# Fitting a minibinder to UPF0122 protein BN580_01667

The target is the bacterial UPF0122 protein BN580_01667, and the binder has 64 residues. All structures and binding effects here are computed, not measured, and may be mistaken.

Target sequence: MSKDLGMSLLLDFYGDVLTEPQREAMDLFYNGDLSLSEIAEDAGITRQGVRDRIVKGEKILTELESKLGLAKRFGSVEKDVSFIIGRLRGIQDSCGIDLSDVIGAAEDIKNRFV

Starting binder: DSEVIELLERLLFILRLEYIIARRRRRRHGGGRKHHENPEEESLEKIYRKLLKALYRVERSEDQ

Structure prediction before any mutation:
Amino acid sequence: MSKDLGMSLLLDFYGDVLTEPQREAMDLFYNGDLSLSEIAEDAGITRQGVRDRIVKGEKILTELESKLGLAKRFGSVEKDVSFIIGRLRGIQDSCGIDLSDVIGAAEDIKNRFV
Amino acid sequence: DSEVIELLERLLFILRLEYIIARRRRRRHGGGRKHHENPEEESLEKIYRKLLKALYRVERSEDQ
């Protein structure tokens, strides 16, 4: 396994902070499944130059994720939404408060994962 | 009480994550697509507005 599927998600969240060369090389490598040699030919640079772009991009994205945790939080989103719906229904039932609009919106969010 | 508000705020955060993903996927996959509207983004905005209205209603109820 030469490619990290988790890195594609980091590119989704943080790719805009990369330089254009870094983002393009990483996109081709992780999302396009191109080799370093193929990316180098496409970019008109050395294979080592491509490797340098990818390594620098990976460091930037990894550091951002260590601080912000967006990809980690996204990985649990479906479970979190389901938990929230359950709690909202429980509060509605136990307290007699009408939360139908809140629950409906949460269900709309949940339905996006199907 | 603050539990409903906290749950709503968690939903807003989740929706923001979905929105970020949708925008980035549009840029990544839509090289020839330059439409100002993305149906996925429009659907997310509708849900977002529903959540904001609900939050505003609940906060007014909690001010008592």
């Amino acid at each position: 396994m030469s490619k990290d599927l988790g890195m594609s998600l980091l590119l989704d969240f943080y790719g805009d902070v990369l330089t254009e060369p870094q983002r393009e090389a990483m996109d081709l490598f992780y999302n396009g499944d191109l080799s370093l040699s193929e990316i180098a030919e496409d970019a008109g640079i050395t294979r080592q130059g491509v490797r340098d772009r990818i390594v620098k991009g990976e460091k930037i994205l990894t550091e951002l994720e260590s601080k912000l945790g967006l990809a980690k939080r996204f990985g649990s989103v479906e479970k979190d939404v389901s938990f929230i719906i359950g709690r909202l229904r429980g509060i509605q039932d136990s307290c007699g408060i009408d939360l139908s609009d809140v629950i409906g919106a949460a269900e709309d969010i949940k339905n996006r994962f199907v | 009480d603050s539990e409903v508000i906290e749950l709503l705020e968690r939903l807003l955060f989740i929706l923001r994550l979905e929105y970020i993903i949708a925008r980035r996927r549009r840029r990544r996959h839509g090289g020839g697509r330059k439409h100002h509207e993305n149906p996925e983004e429009e659907s997310l905005e509708k849900i977002y507005r529903k959540l904001l209205k609900a939050l505003y209603r609940v906060e007014r109820s909690e001010d008592q």

The binder's first helix lays hydrophobic side chains along a target surface running from Ile91 past Ile84 and Val77 to Phe13. At its far end, arginines meet the target's Asp12 and Asp16. The second helix lies against the target's Asp101 to Arg112 stretch.

Each variant is compared with the template, the best design so far. Swaps always refer to the binder.

## The hydrophobic groove and its edges

Do I20T, R24Q and H36Y strengthen predicted binding? No, it gets far weaker, and the variant has no reliable pose. In the template, binder Arg24 forms a salt bridge with target Asp16, which neutral glutamine cannot do. Binder Ile20 only grazes the target and loop residue His36 has no steady partner, but no single swap can be blamed.

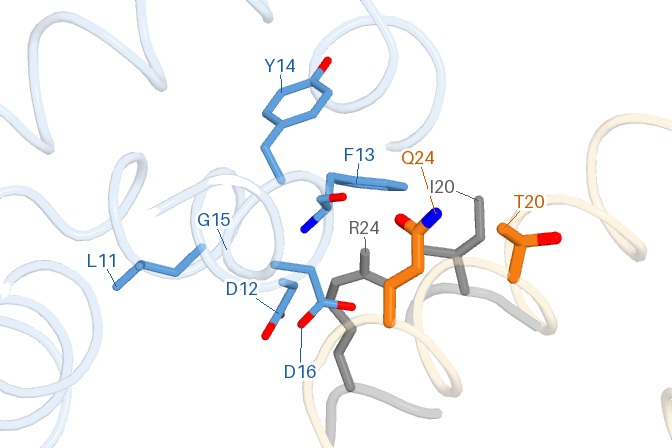
R24Q and I20T, overlaid on the template's pose near target Asp12, Phe13 and Asp16, with old side chains gray, new ones orange and target residues blue. The close-ups each come from a single predicted structure, whose polar contacts are dashed; only those that persist from model to model count as bonds in the text.

How do I14V and K50Y change modelled binding? They erode it severely, leaving the pose uncertain. Binder Ile14 rests on target Val77 and Val81, while Lys50 on the second helix pairs with target Asp108. Valine may underfill the first site, and tyrosine lacks the charge for the second.

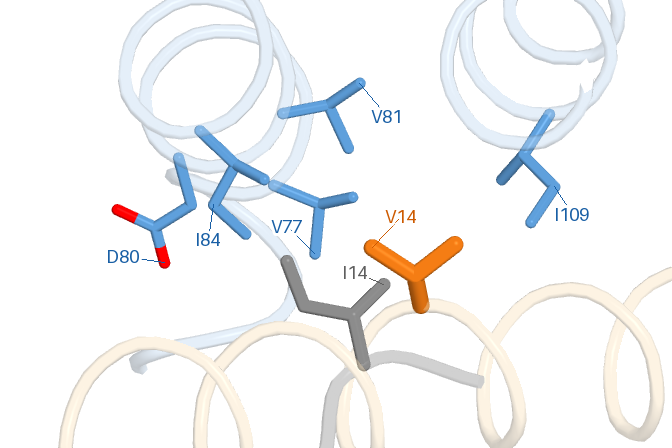
I14V beside target Val77 and Val81.

Do I14R and R24Q improve predicted affinity? No, it drops sharply, with no dependable pose. Arginine at 14 would bring a charge against the target's two valines, probably a costly mismatch, while glutamine again removes the charge facing target Asp16.

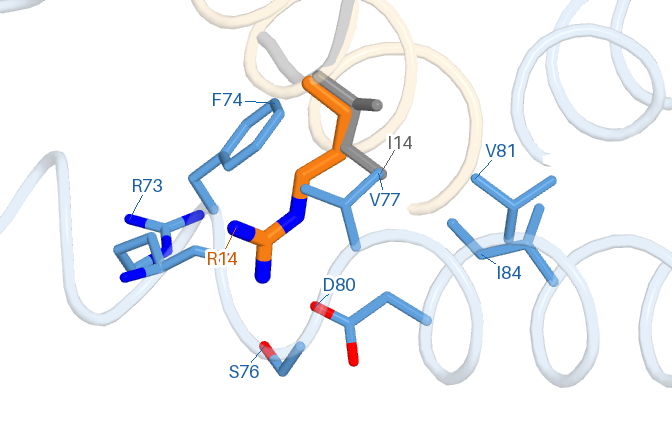
I14R, overlaid on the template's pose, near target Val77 and Val81.

If the binder carried V4A, K50T and L51F, would modelled binding get stronger? No, it would weaken greatly, and no clear pose emerges. Alanine offers less than binder Val4 to target Ile91 and Leu99. Threonine cannot keep the Asp108 salt bridge, and phenylalanine may crowd target Ala105, where binder Leu51 sits.

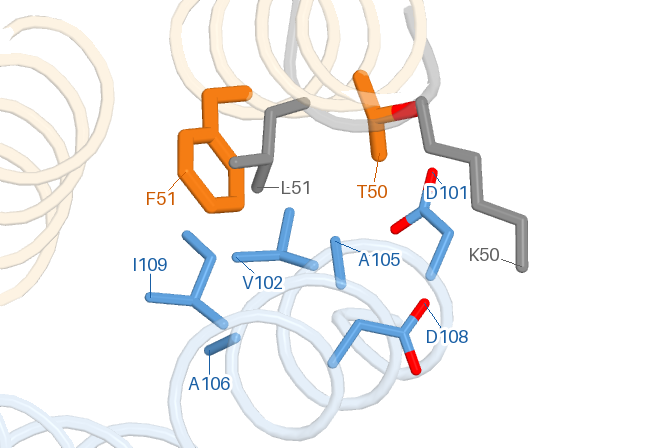
L51F and K50T near target Ala105 and Asp108.

Do L11Q, L17V and E40T strengthen the predicted hold? No, it becomes much weaker and the placement is unresolved. Binder Leu11 nestles among target Ile84, Ala106 and Ile109, an unlikely home for polar glutamine. The other swaps shorten the side chain touching target Phe13 and remove the charge paired with target Arg112.

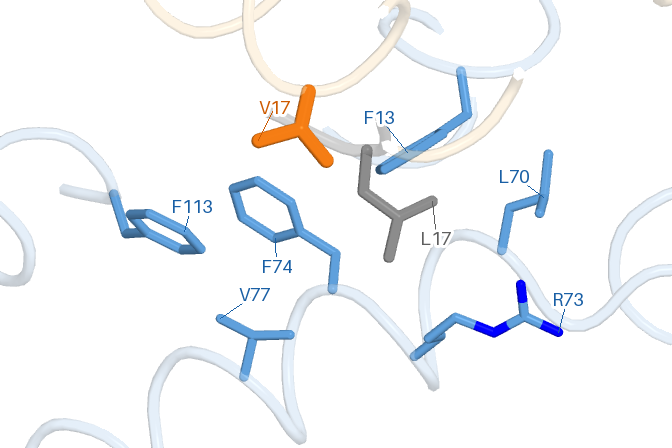
L17V near target Phe13, Arg73 and Phe74.

What do I14L and L17Y do to computed binding? They erode it badly, and the pose is undefined. Leucine matches isoleucine in size but branches differently, so it may fit target Val77 and Val81 less well. Tyrosine could also be too bulky beside target Phe13.

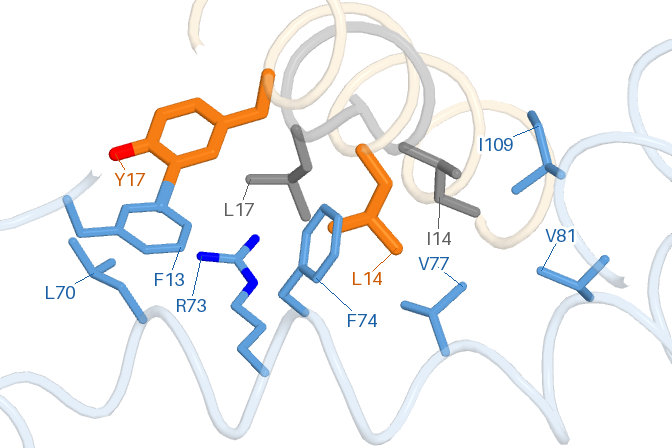
L17Y and I14L near target Phe13, Phe74, Val77 and Val81.

## The acidic patch and the first helix

Do R24Y and R27Y raise predicted affinity? No, it drops, and the variant cannot be placed with confidence. Both arginines, late in the binder's first helix, pair with target Asp16. Tyrosines would leave that acid without these positive partners, which may explain the loss.

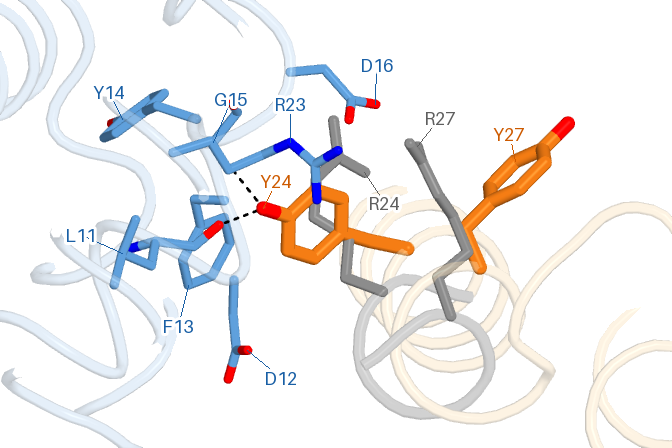
R24Y and R27Y near target Asp12, Asp16 and Arg23.

With L7F and F13R, would modelled binding get stronger? No, it would weaken greatly, with no trustworthy pose. Binder Leu7 fits against target Ile84 and Leu88, where a rigid ring may lack room. Binder Phe13 leans on target Arg73, which a new arginine might repel.

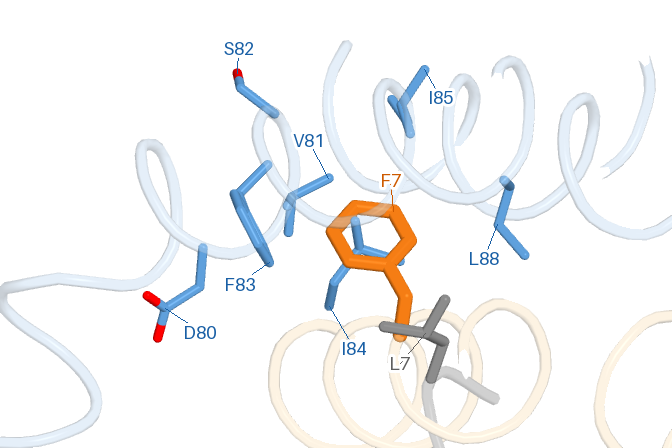
L7F, overlaid on the template's pose, near target Ile84 and Leu88.

Do R10V and R24Y strengthen predicted binding? No, it gets far weaker, and the pose is again unsettled. Binder Arg10 lies against target Ile84, which short valine may not reach. Tyrosine at 24 again gives up the Asp16 salt bridge, though its own effect is not isolated.

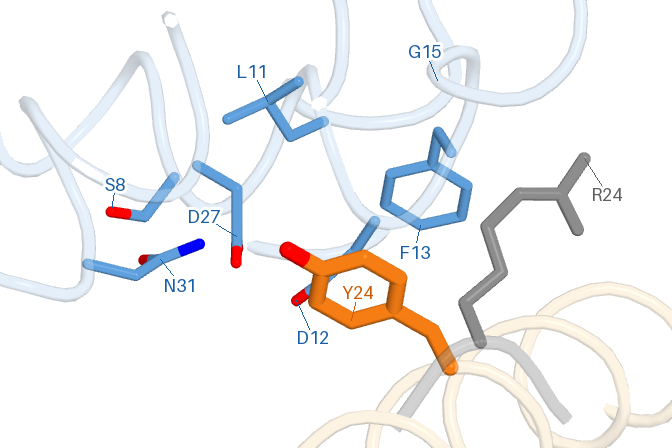
R24Y, overlaid on the template's pose, near target Asp12 and Phe13.

How do R10E, I21V and R24Q change modelled binding? They boost it greatly, and this variant becomes the template. Binder Glu10 keeps the contact with target Ile84 and adds a salt bridge to target Arg73, plausibly replacing repulsion with attraction. Val21 still touches target Phe13 and Phe74 but leaves Asp12.

Binder Gln24 rests on target Asp12, without arginine's backbone hydrogen bonds or Asp16 salt bridge. Those contacts are therefore dispensable in this combination, although the three swaps share the credit.

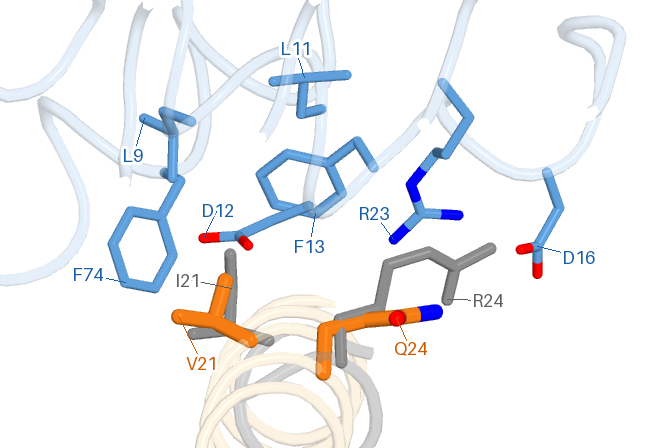
R24Q and I21V near target Asp12, Phe13, Asp16 and Phe74.

## Where both helices meet the target

Do E3K, L17K and K50R improve predicted affinity? No, it drops steeply, with no convincing pose. E3K turns the binder's partner for target Arg87 into a like charge. L17K puts another positive charge among target Phe13, Arg73 and Phe74. K50R, which keeps the charge facing target Asp108, looks the mildest.

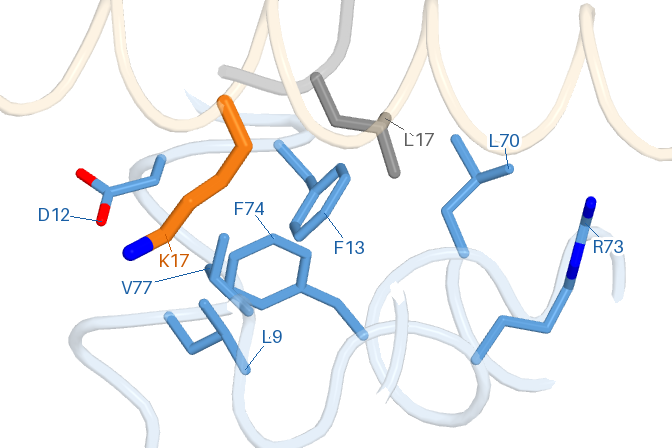
L17K near target Phe13, Arg73 and Phe74.

If the binder carried V4Y, F13Y and R25H, would computed binding get stronger? No, it would be far weaker. Binder Tyr4 leaves target Ile91 and reaches Leu88 and Val102, Tyr13 stays on target Arg73, and His25 loses the salt bridge to target Asp12. Other contacts shift too, including loss of binder Leu11's contact with target Ile109, so the larger residue at 4 may be disturbing the fit.

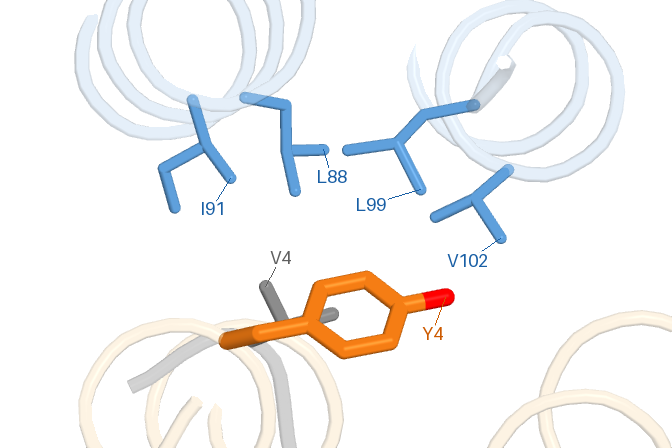
V4Y among target Leu88, Ile91, Leu99 and Val102.

Do E18M and E62D strengthen the predicted hold? No, it stays roughly where it is, and the template stands. Binder Met18 trades glutamate's Arg112 salt bridge and Phe74 contact for packing against target Ile109, Arg112 and Phe113, perhaps an even exchange. Binder Ser43 gains a hydrogen bond to Arg112, while position 62 has no steady target contact either way.

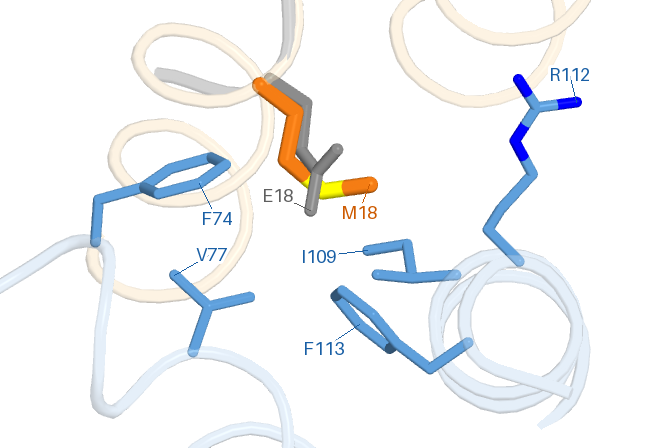
E18M near target Ile109, Arg112 and Phe113.

How do L11Y and L51H affect modelled binding? They erode it heavily, leaving no reliable pose. Binder Leu11 occupies the hydrophobic site at target Ile84, Ala106 and Ile109, and Leu51 covers target Ala105. Rings bearing polar groups probably suit these sites less than leucine does.

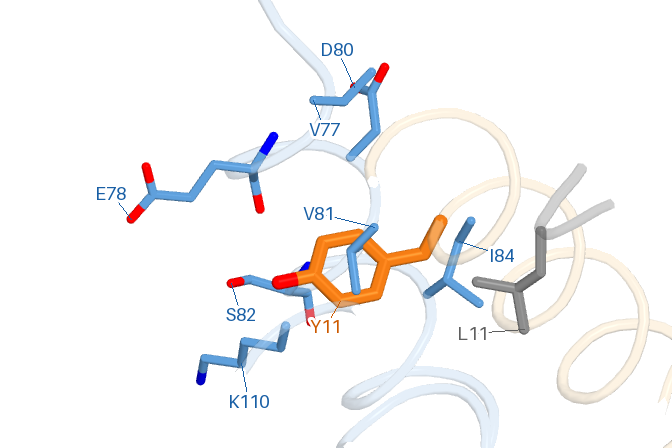
L11Y, overlaid on the template's pose, near target Val81 and Ile84.

Do S43D and K50T improve predicted affinity? No, it is about steady, so neither is kept. Binder Asp43, like serine, only brushes target Arg112. Thr50 gives up the Asp108 salt bridge and touches target Asp101, amid small shifts elsewhere. That bridge seems replaceable here, so its loss need not explain the earlier setbacks.

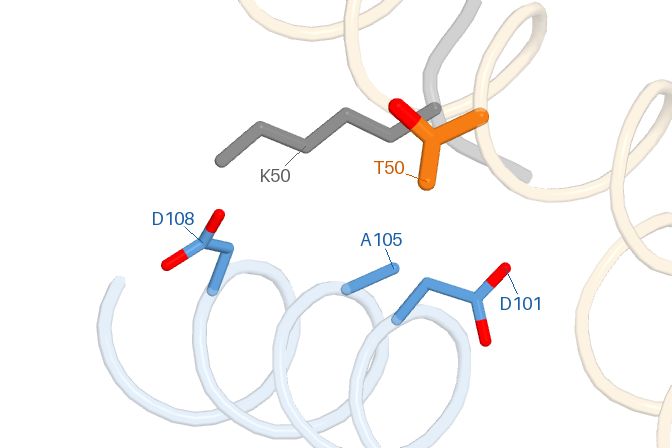
K50T near target Asp101, Ala105 and Asp108.

## The aromatic cluster and the helix ends

With L8I and E18M, would modelled binding get stronger? Yes, it would, and this variant becomes the template. Binder Ile8 touches target Val102 as leucine does. Met18 replaces the Arg112 salt bridge with packing across target Phe74, Ile109, Arg112 and Phe113, a good setting for a flexible nonpolar chain.

Binder Ser43 hydrogen-bonds to Arg112 and Ile47 reaches target Ala105, while Glu10 loses its bridge to target Arg73. Since E18M brings no gain alongside E62D, the benefit may depend on L8I or on the pairing.

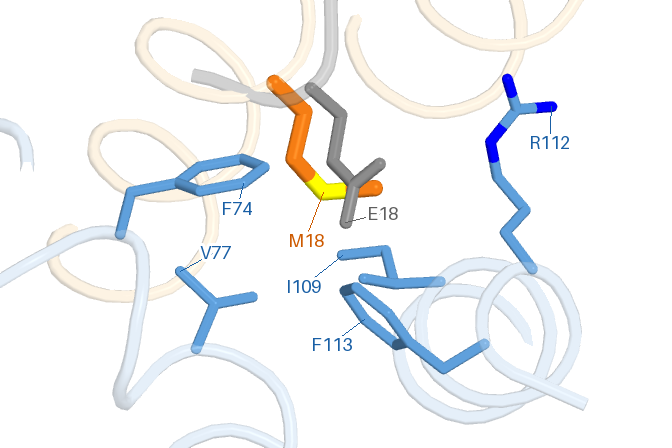
E18M among target Phe74, Ile109, Arg112 and Phe113.

Do E3D, E10Q and A54S strengthen predicted binding? No, it hardly moves, and the template stays. The binder's shorter Asp3 loses the salt bridge to target Arg87 and only grazes Ile91, while Ser54 gains a hydrogen bond to target Asp101. These effects may cancel. Position 10 stays at the fringe of target Ile84.

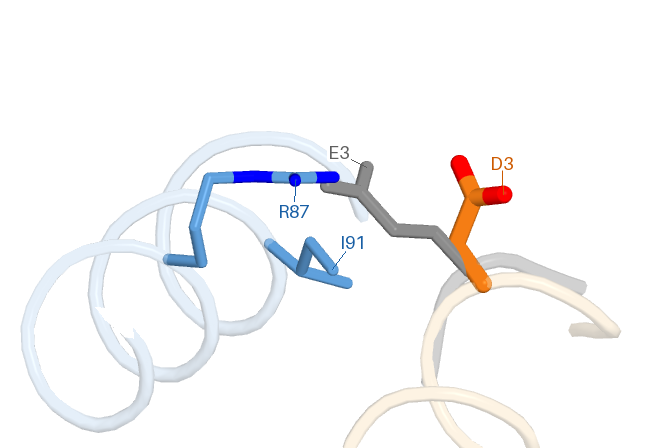
E3D beside target Arg87 and Ile91.

How do L17F and K50Q change computed binding? They erode it, so both are dropped. Binder Phe17 keeps leucine's contacts with target Phe13, Arg73 and Phe74 and adds Leu70, but Gln50 loses the Asp108 salt bridge. Binder Glu10 also comes close to the like charge of target Asp80. Because an earlier variant tolerates losing that bridge, the ring or this repulsion may contribute.

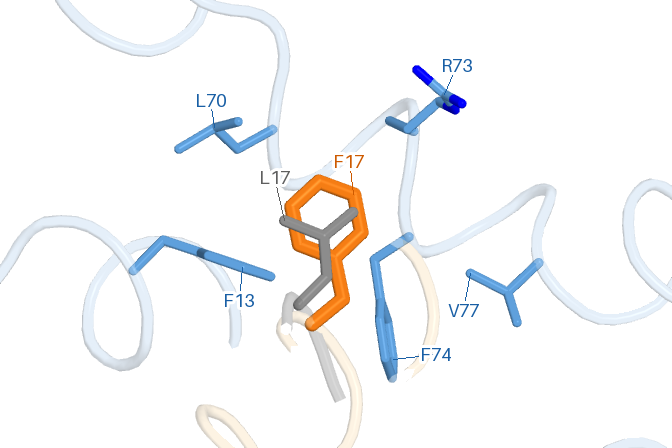
L17F among target Phe13, Leu70, Arg73 and Phe74.

## What this target wants

The best design carries L8I, R10E, E18M, I21V and R24Q. It has a confidently modelled interface and is predicted to bind far better than the start.

Final binder: DSEVIELIEELLFILRLMYIVARQRRRRHGGGRKHHENPEEESLEKIYRKLLKALYRVERSEDQ

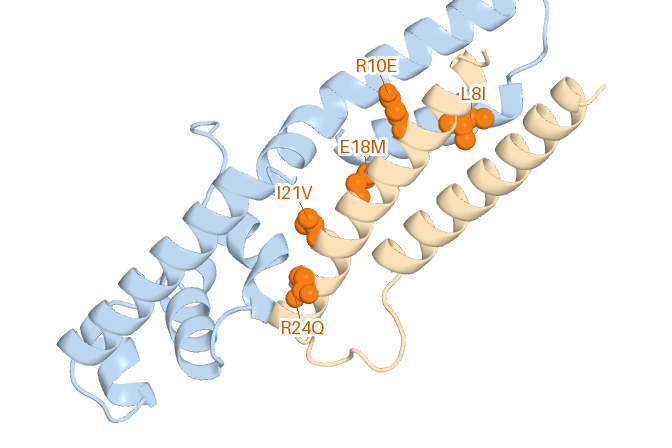
The final complex, with the target pale blue, the binder pale orange and side chains that differ from the start as orange spheres.

The predictions favor a continuous aliphatic stripe on the binder's first helix: Val4, Leu7, Ile8, Leu11, Ile14, Leu15 and Leu17. Met18 and Val21 extend it across the target's phenylalanines, and binder Leu44, Ile47 and Leu51 support it from the second helix.

Around this core, they favor complementary charges: binder Glu3 and Glu40 for target Arg87 and Arg112, and binder Arg25, Arg27, Arg28 and Arg57 for target Asp12, Asp16 and Asp101. Position 10 does well with glutamate or glutamine, and 24 accepts glutamine in the right company. The salt bridges at 3 and 50 appear negotiable.

The predictions disfavor rings at binder positions 4, 7, 11, 17 and 51, polar or charged residues at 11, 14 and 17, and even modest reshaping of Ile14. Every variant combines swaps, so these preferences are patterns rather than proven single-residue effects.